# Worked Problems: Substitutions in a Nanobody Facing Elongation Factor Tu

The target is elongation factor Tu from Oceanospirillales, possibly one domain of it.

Target sequence: MKHPSGYTIEDVIETGKQRRAQFDFDKFQPDFMGLVFLNADRGWPITSGVRPAHQVTSDILTSGEQMFFENDILMPGESARAYIKLLAPEYYPKSLSVGKEINMNSGGRVIGKVTILELYNEILLVGS

Starting nanobody, the first parent sequence: EVQLVESGGGLVQAGGSLRLSCVASGITEPLDFMAWYRQPPGNERDWVATILRSSTKYADSVKGRFTVSRDNAKNTLYLQMNSLEPEDTATYYCWDYFYDIWGQGTLVTVSS

Predicted complex (target, then binder):
């Protein structure tokens, strides 16, 4: 099967390794940790550093960087935990809670979902 | 917002050269994983070239004639196209792996 960008699965794995090796929690300052599921029909895996759009509320779709800490890549149809830093959390306060599922989008389509496991940025917490 | 905008397309005679640009606005990171694609009239989008960190890869049909490069200070990806052939006629798109976004394209027409 031909890769759309001419890169191989090994190139993607190496990219993921490099991004994980550079990760620093205190510098990254994630807003939450989530369980990220990549739809089986996505076609290609994702790595740490990808920035899909997160459907935080019905009205707010905003990019967020995903940093996986247990795996080099996330394959279609699989789930893994990631630290996530949203672009501008101050614009959607009190919008998230542990257990909430939100869509993640790329290329104008839903490519998976994220379930909130731990919420670090209190501005985002419902009832705070 | 993150956007990719291609430019530099136009009409050129066979054997000529063009340089395409793809400006990545709203991206503050180095452009480490990007590609060029092209869609000939009435056909599917085909892969042309990829830049991945310090390495580059090319489709066989363009190898030796096209060069992909980038200027991180300008957030711009380039495609230098030399020895153009009528078969190179297409709309050219750039793509970013991490954001999974496409530009709107720039048309290249190579006449005989």
């Amino acid at each position: 099967m031909k890769h759309p960008s001419g890169y191989t699965i090994e190139d993607v794995i190496e990219t993921g390794k490099q991004r994980r090796a550079q990760f620093d929690f205190d510098k990254f300052q994630p807003d939450f940790m989530g369980l990220v599921f990549l739809n089986a029909d996505r076609g290609w895996p994702i790595t740490s550093g990808v920035r899909p759009a997160h459907q935080v509320t019905s009205d707010i779709l905003t990019s967020g960087e995903q940093m996986f800490f247990e795996n080099d890549i996330l394959m279609p149809g699989e789930s893994a935990r990631a630290y996530i830093k949203l672009l501008a959390p101050e614009y959607y306060p009190k919008s998230l809670s542990v257990g909430k599922e939100i869509n993640m989008n790329s290329g104008g389509r839903v490519i998976g979902k994220v379930t909130i496991l731990e919420l670090y940025n209190e501005i985002l917490l419902v009832g705070s | 917002e993150v956007q990719l905008v291609e430019s530099g397309g136009g009409l050129v005679q066979a054997g000529g050269s063009l340089r395409l640009s793809c400006v990545a606005s709203g991206i503050t990171e180095p452009l480490d994983f990007m590609a060029w694609y092209r869609q000939p009239p009435g056909n599917e989008r085909d892969w042309v070239a990829t830049i991945l960190r310090s390495s580059t890869k090319y489709a066989d049909s363009v190898k030796g004639r096209f060069t992909v490069s980038r200027d991180n200070a300008k957030n711009t990806l380039y495609l230098q196209m030399n020895s153009l052939e009528p078969e190179d006629t297409a709309t050219y798109y750039c793509w970013d792996y991490f954001y999974d976004i496409w530009g709107q394209g720039t048309l290249v027409t190579v006449s005989s």

Residues are numbered sequentially along each chain as shown. The structures and the binding outcomes below are all computed; nothing here has been measured in an assay.

## F33S + L52F

**Problem.** F33S (CDR1) + L52F (CDR2): keep or toss, binding-wise?

**Solution.** Toss; predicted binding worsens. In the parent sequence, Phe33 rests against the target's Tyr7 and Leu52 against its Asp11. In the candidate, neither new side chain is placed reliably by the model. Serine is small and polar, so it probably cannot replace Phe33's contact with an aromatic ring, though the pair does not show which substitution does the harm. The parent sequence stays as it was.

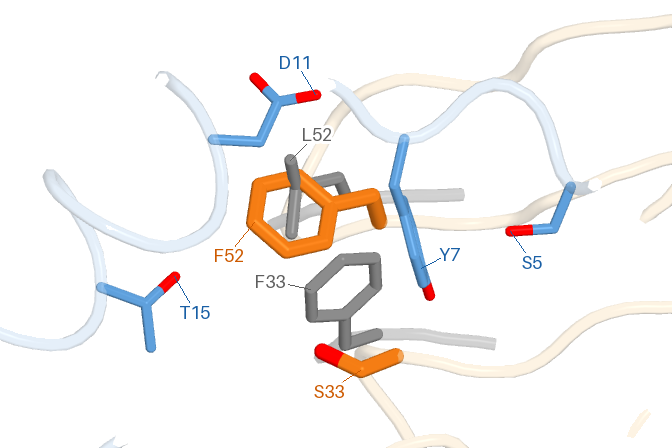
F33S and L52F with target residues Ser5, Tyr7, Asp11 and Thr15; the old side chain is gray, the new one orange and the target's residues blue. These views use one predicted model apiece and draw its polar contacts as dashes; the description keeps to bonds found in a majority of the models.

## L52S + K57T

**Problem.** Should L52S + K57T, both in CDR2, be avoided?

**Solution.** Not necessarily; the pair is predicted to be neutral. Leu52 packs against target Asp11 and Lys57 forms a salt bridge with it. Ser52 hardly reaches that aspartate, and Thr57 makes only marginal contact with Gly6. Elsewhere, the binder's Phe33 now packs on Asp11 and its Tyr37 hydrogen-bonds to Ser5, while Asp100 trades its salt bridge with Arg42 for a hydrogen bond to the backbone of Gly107. These gains may offset the losses. The parent sequence is unchanged.

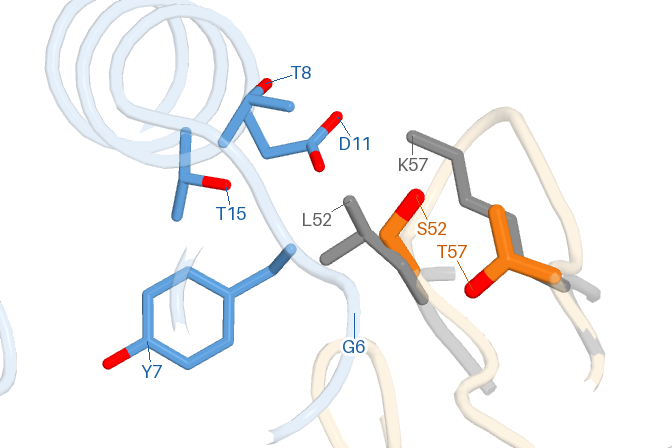
L52S and K57T with target residues Gly6, Tyr7, Thr8, Asp11 and Thr15.

## F33M + F98Y

**Problem.** Suppose someone swaps in F33M (CDR1) + F98Y (CDR3). Is that an upgrade for binding?

**Solution.** No, more of a wash, by prediction. Phe33 packs on target Tyr7; Met33 packs on Ser5 instead. Tyr98 gives up Phe98's contact with Thr15 but still packs on Arg19, Gly49 and Val50, and keeps the backbone-to-backbone hydrogen bond with Arg51. Both replacements are large enough to go on packing, which may be why little changes, even though the binder's Lys57 loses its salt bridge with Asp11. The parent sequence stands.

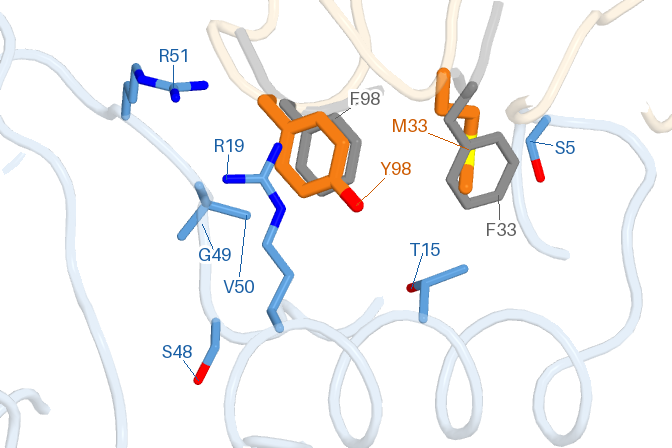
F33M and F98Y with target residues Ser5, Thr15, Arg19, Ser48, Gly49, Val50 and Arg51.

## T50P + F98V

**Problem.** Which direction does binding move with T50P (CDR2) + F98V (CDR3)?

**Solution.** Downward, and by a large predicted margin. Thr50's side chain hydrogen-bonds to the backbone of target Ser5, while Phe98 covers Thr15, Arg19, Gly49 and Val50. The model settles on no dependable position for either replacement. Proline has no side-chain hydroxyl and valine is much smaller than phenylalanine, so both sites plausibly lose something; their shares cannot be separated. The parent sequence is retained.

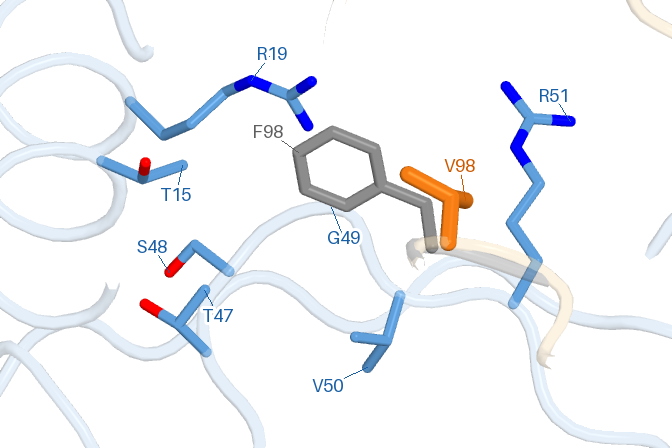
F98V with target residues Thr15, Arg19, Thr47, Ser48, Gly49, Val50 and Arg51.

## F33S + D100T

**Problem.** What is the likely effect of F33S (CDR1) + D100T (CDR3)?

**Solution.** Likely a loss in binding, according to the prediction. Phe33 packs on target Tyr7. Asp100 pairs with Arg42 through a salt bridge and both hydrogen-bonds to and packs on Ser106. The modelled placement of both new side chains is uncertain. Threonine carries no charge, so it cannot form the salt bridge, and that may contribute alongside the loss of Phe33. The parent sequence does not change.

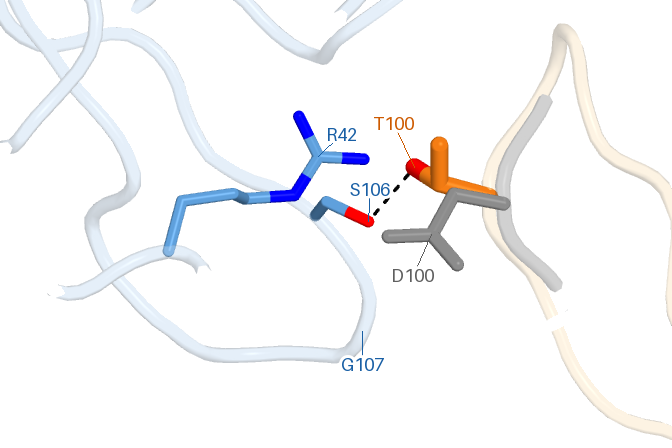
D100T with target residues Arg42, Ser106 and Gly107.

## Y97V + D100A

**Problem.** Is Y97V + D100A, both in CDR3, expected to increase the affinity of the binder for the target?

**Solution.** No; a large decrease is expected. Tyr97 packs on target Tyr7 and Val50, and its side chain hydrogen-bonds to the backbone of Pro45. Asp100 contacts Arg42 and Ser106. Valine and alanine can form neither side-chain hydrogen bonds nor salt bridges, which is a likely part of the problem, and the model places neither with confidence. The parent sequence remains in use.

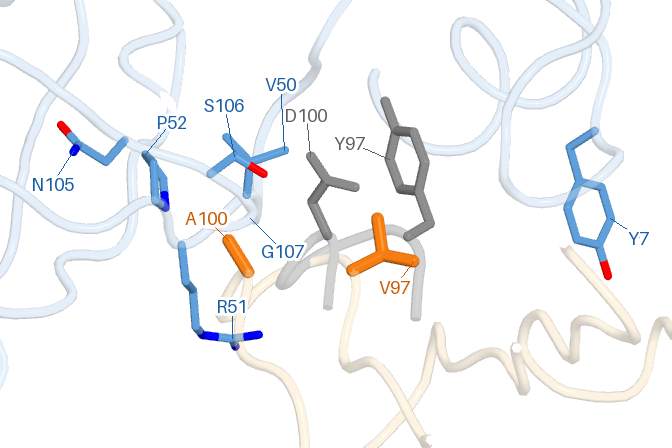
Y97V and D100A with target residues Tyr7, Val50, Arg51, Pro52, Asn105, Ser106 and Gly107.

## L52K + F98Q

**Problem.** L52K (CDR2) + F98Q (CDR3): keep or toss, binding-wise?

**Solution.** Toss; predicted binding worsens sharply. Leu52 packs on target Asp11, and Phe98 spreads over Thr15, Arg19, Gly49 and Val50. Neither replacement has a trustworthy modelled position. Both swap a hydrophobic side chain for a polar or charged one, a likely cost at sites that pack against the target, but the pair leaves open which matters more. The parent sequence carries on unaltered.

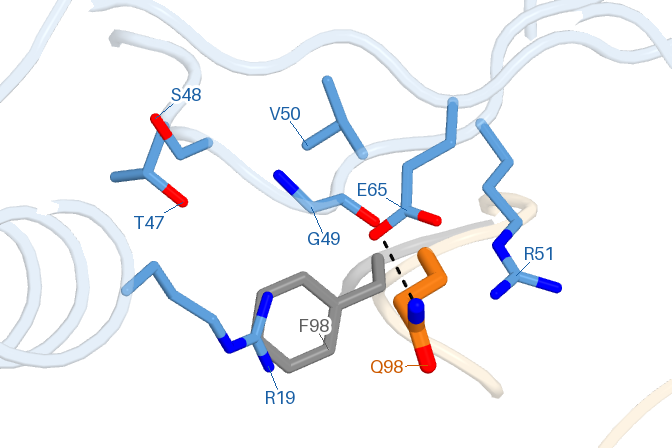
F98Q with target residues Arg19, Thr47, Ser48, Gly49, Val50, Arg51 and Glu65.

## A35R + D100E

**Problem.** Should A35R (CDR1) + D100E (CDR3) be avoided?

**Solution.** Yes, predicted binding drops a long way. Ala35 makes only slight contact with target Ser5, whereas Asp100 engages Arg42 and Ser106. Glutamate keeps the negative charge but is longer, and arginine is far bulkier than alanine. Either change in size could disturb the fit, and the model gives no reliable position for either residue. The parent sequence is kept.

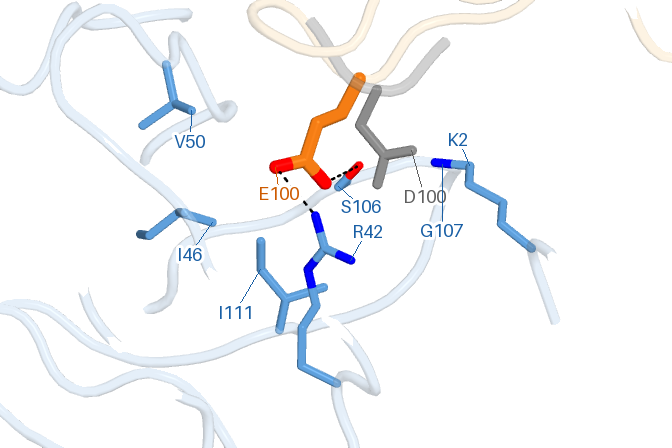
D100E with target residues Lys2, Arg42, Ile46, Val50, Ser106, Gly107 and Ile111.

## K57Y

**Problem.** Suppose someone swaps in K57Y (CDR2). Is that an upgrade for binding?

**Solution.** Yes, a predicted upgrade. Lys57 forms a salt bridge with target Asp11; Tyr57 hydrogen-bonds to the same residue. Nearby, the binder's Tyr37 no longer contacts Pro4 and now bonds to Ser5's side chain rather than its backbone. Tyrosine can keep a polar link to aspartate without a charge, but the contacts do not show why this should be better than a salt bridge. K57Y is carried forward into the new parent sequence.

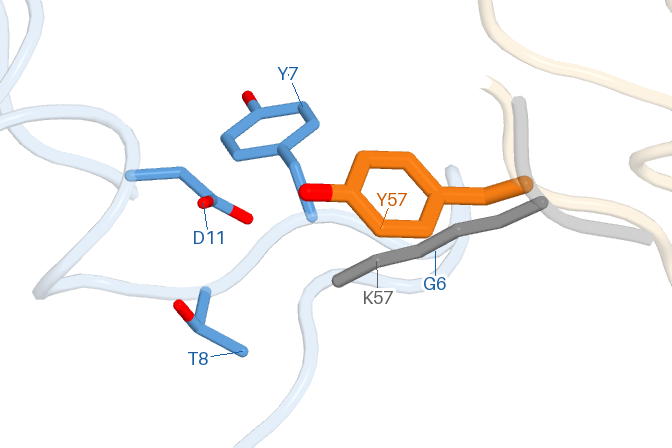
K57Y with target residues Gly6, Tyr7, Thr8 and Asp11.

## L52I + Y99W

**Problem.** Which direction does binding move with L52I (CDR2) + Y99W (CDR3)?

**Solution.** Upward, by prediction. Ile52 packs on target Asp11 just as Leu52 does. Trp99 keeps the packing on Arg51 but loses Tyr99's hydrogen bond to it. Other contacts thin out: the binder's Trp47 leaves Pro4, and Trp95 and Tyr97 leave Tyr7. Tryptophan's larger aromatic surface against arginine may help, though the two substitutions are not tested apart. Both join K57Y in the parent sequence.

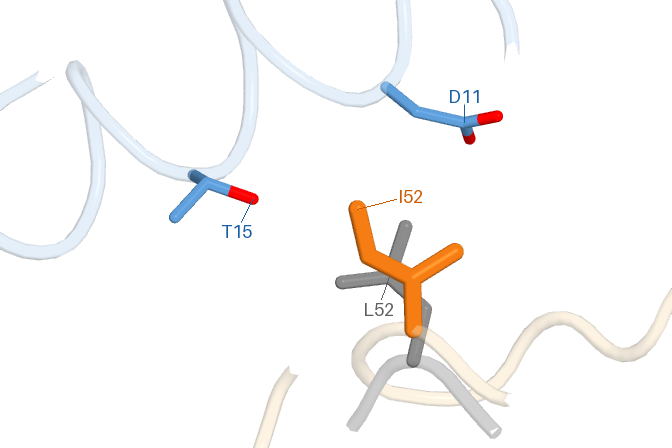
L52I with target residues Asp11 and Thr15.

## F33N + Y97F

**Problem.** What is the likely effect of F33N (CDR1) + Y97F (CDR3)?

**Solution.** Likely a large loss in binding, as modelled. In this parent sequence, Phe33 packs on target Tyr7 and Val12, while Tyr97 packs on Val50 and hydrogen-bonds to the backbone of Pro45. Phenylalanine has no hydroxyl, so Phe97 cannot make that bond; asparagine is smaller and more polar than Phe33. Either may contribute, and neither is placed dependably. The parent sequence is not altered.

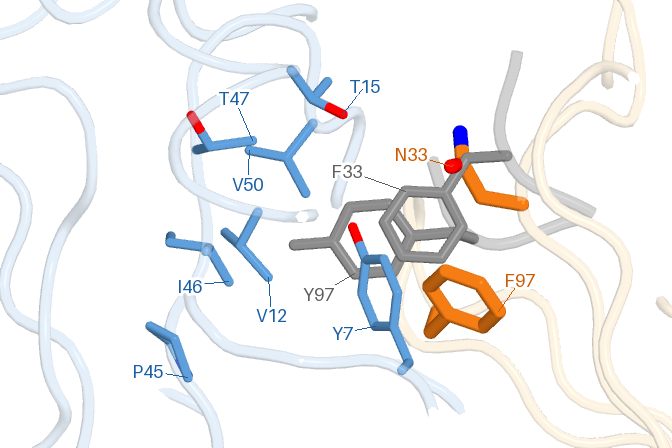
F33N and Y97F with target residues Tyr7, Val12, Thr15, Pro45, Ile46, Thr47 and Val50.

## I52M + Y97R

**Problem.** Is I52M (CDR2) + Y97R (CDR3) expected to increase the affinity of the binder for the target?

**Solution.** No; a large decrease is expected. Ile52 packs on target Asp11, and Tyr97 holds Val50 and the backbone of Pro45. The model is unsure where either new side chain goes. Arginine replaces an aromatic ring with a flexible, charged chain, which probably suits the contact with Val50 poorly, but methionine's share is unknown. The parent sequence stays put.

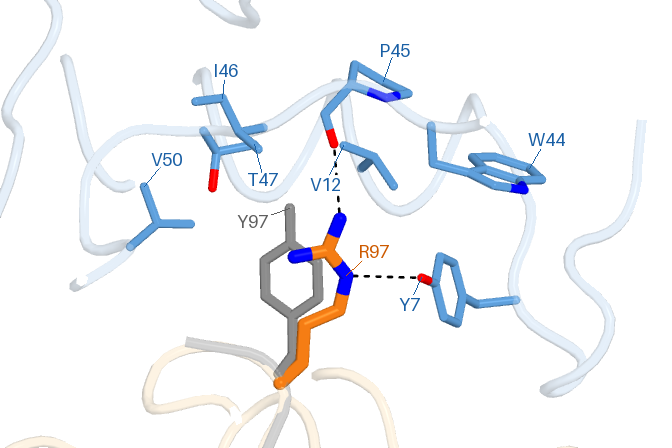
Y97R with target residues Tyr7, Val12, Trp44, Pro45, Ile46, Thr47 and Val50.

## I52S + Y57N

**Problem.** I52S + Y57N, both in CDR2: keep or toss, binding-wise?

**Solution.** Toss; predicted binding worsens greatly. Ile52 packs on target Asp11, and Tyr57 packs on Gly6, Tyr7 and Asp11 while hydrogen-bonding to Asp11. Ser52 and Asn57 make only fleeting contact there. The binder's Trp95 and Tyr97 regain packing on Tyr7, but evidently not enough to compensate. Two smaller side chains probably leave this patch poorly covered. The parent sequence keeps Ile52 and Tyr57.

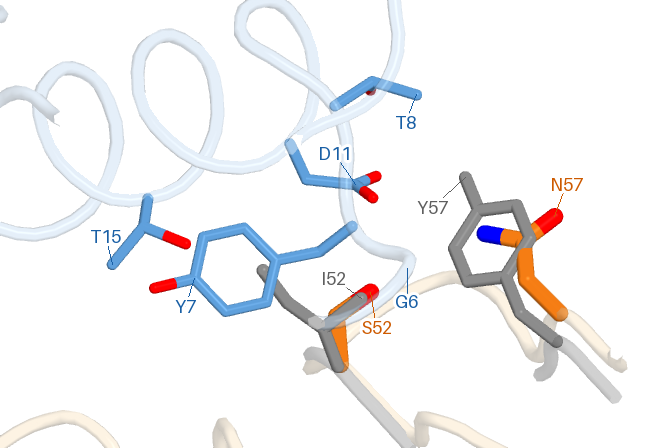
I52S and Y57N with target residues Gly6, Tyr7, Thr8, Asp11 and Thr15.

## T28D

**Problem.** Should T28D (CDR1) be avoided?

**Solution.** Not necessarily; it is predicted to be neutral. Neither Thr28 nor Asp28 has a steady contact with the target, which fits the flat result. The added negative charge has no evident partner. The parent sequence remains without this substitution.

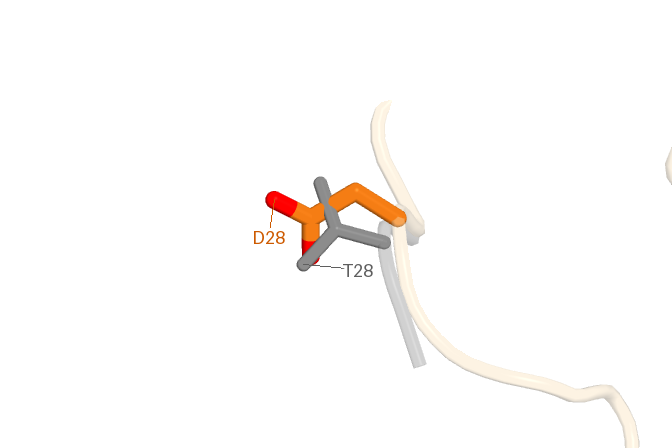
T28D, with no target residue close enough to be drawn.

## T28D + Y57K

**Problem.** Suppose someone swaps in T28D (CDR1) + Y57K (CDR2). Is that an upgrade for binding?

**Solution.** Yes, an upgrade, by prediction. Lys57 restores the salt bridge with target Asp11 in place of Tyr57's hydrogen bond and packing. The binder's Trp95 and Tyr97 pack on Tyr7 again, and Asp100 packs on Ser106, while Arg53 leaves Glu14. Since T28D alone is neutral, the gain probably comes with Y57K, though a joint effect is possible. Why lysine now does better, when tyrosine did earlier, is not clear from the contacts. The parent sequence now has Asp28, Ile52, Lys57 and Trp99.

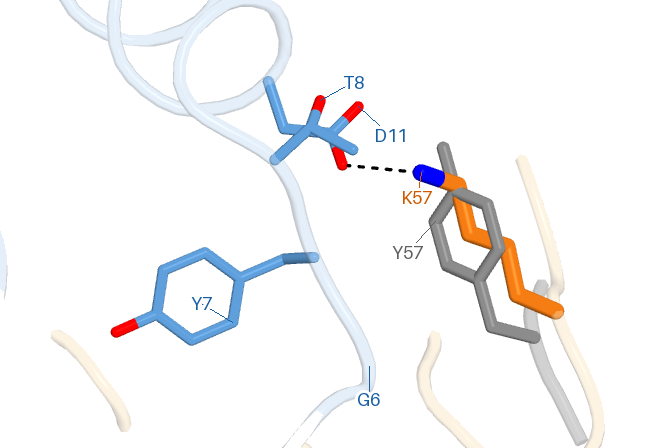
Y57K with target residues Gly6, Tyr7, Thr8 and Asp11.

## Y97L + D100H

**Problem.** Which direction does binding move with Y97L + D100H, both in CDR3?

**Solution.** Downward, with a large predicted drop. Tyr97 packs on target Tyr7 and Val50 and hydrogen-bonds to the backbone of Pro45 and Thr47; Asp100 bonds to and packs on Ser106. Leucine is hydrophobic but cannot hydrogen-bond through its side chain, a likely part of the loss. Histidine's contribution cannot be isolated, and the model commits to neither position. The parent sequence holds.

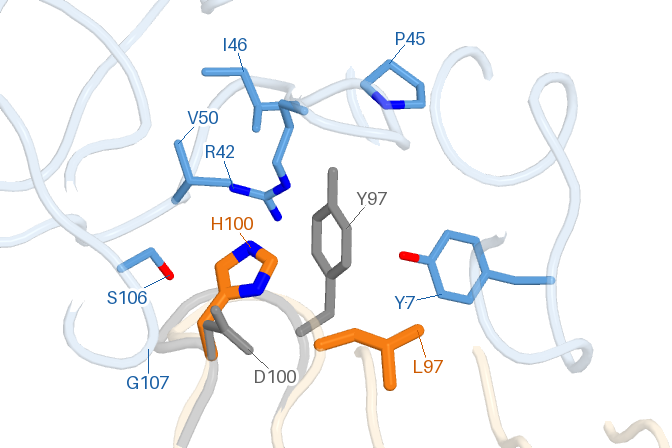
Y97L and D100H, laid onto the earlier design's pose, with target residues Tyr7, Arg42, Pro45, Ile46, Val50, Ser106 and Gly107.

## F33W + I52V

**Problem.** What is the likely effect of F33W (CDR1) + I52V (CDR2)?

**Solution.** Likely a large loss in binding, as computed. Yet Trp33 touches more of the target than Phe33 does, adding Asp11 and Val12 to Tyr7 and Thr15, and Val52 still packs on Asp11. The visible costs lie in CDR3, where Trp95 loses its packing on Tyr7 and Tyr97 its hydrogen bond to the backbone of Pro45. Tryptophan's bulk may push neighbors out of place, but the contacts do not prove it. The parent sequence is preserved.

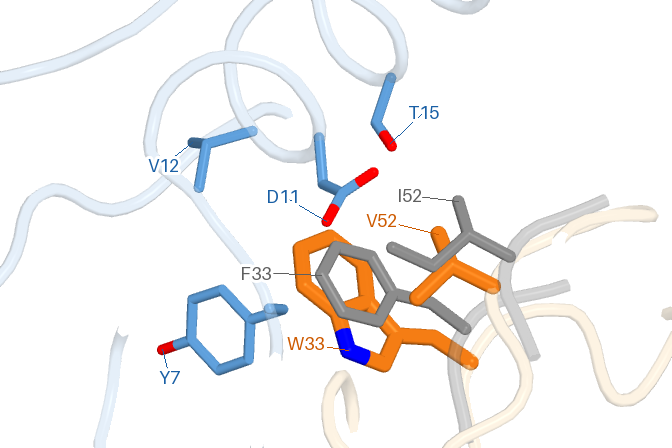
F33W and I52V with target residues Tyr7, Asp11, Val12 and Thr15.

## I52K

**Problem.** Is I52K (CDR2) expected to increase the affinity of the binder for the target?

**Solution.** No; a large decrease is expected. On paper Lys52 looks generous: it packs on target Asp11, hydrogen-bonds to its backbone, and forms salt bridges with Asp11 and Glu14. The binder's Asp32 and Asp100 also gain salt bridges, with Arg19 and Arg42. Against this, Arg53 loses its hydrogen bond to Thr15 and Tyr97 its packing on Tyr7. A charged lysine must shed water to sit at an interface, which may cost more than the new bonds return. Ile52 stays in the parent sequence.

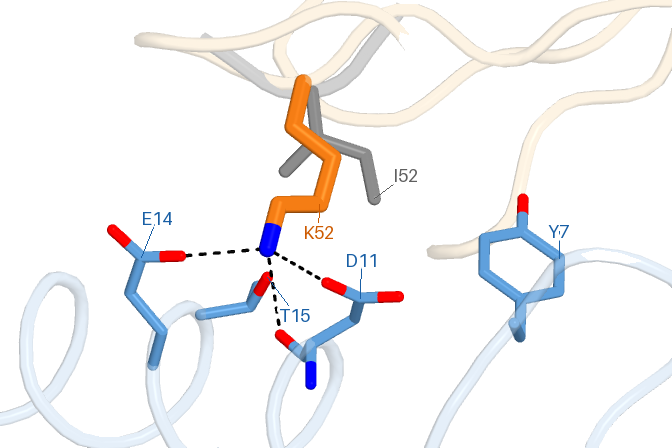
I52K with target residues Tyr7, Asp11, Glu14 and Thr15.

## The Resulting Design

The best design is the last parent sequence. It differs from the starting nanobody by T28D, L52I and Y99W, with Lys57 back in its original place, and its predicted binding is far better than the start's.

Best design: EVQLVESGGGLVQAGGSLRLSCVASGIDEPLDFMAWYRQPPGNERDWVATIIRSSTKYADSVKGRFTVSRDNAKNTLYLQMNSLEPEDTATYYCWDYFWDIWGQGTLVTVSS

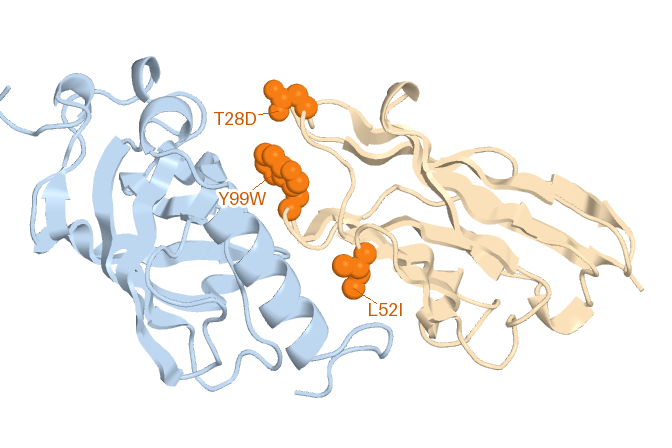
The whole complex, target pale blue and binder pale orange, with the side chains that differ from the start as orange spheres.

## What This Target Wants from a Binder

The predictions favor a CDR3 that keeps its aromatic residues and its aspartate. Tyr97 should both pack on target Tyr7 and Val50 and hydrogen-bond to the backbone near Pro45; valine, phenylalanine, arginine and leucine all accompany large losses. Position 98 favors a large aromatic: tyrosine is tolerated, while valine and glutamine appear in failing pairs. Asp100 suits the Ser106 area, and threonine, alanine, glutamate and histidine all coincide with losses. Since every one of these changes came with a partner, the lessons are strong hints rather than proof. Trp99 against Arg51 belongs to an improving pair.

In CDR2, position 52 favors leucine or isoleucine beside Asp11. Lysine there is the clearest thing to avoid, because it fails even alone. Serine is neutral in one pair and poor in another. Position 57 needs a partner for Asp11, and whether lysine or tyrosine serves better depends on the rest of the sequence. Thr50 is best left alone, with proline suspect.

In CDR1, Phe33 is the safest choice. Methionine is tolerated in its one pair, while serine, asparagine and tryptophan each appear in losing ones. Position 28 is free to vary, at least to aspartate, and bulky arginine at position 35 is a risk.

Finally, the predictions warn against counting contacts: F33W + I52V and I52K both add some, and both are expected to bind far less well.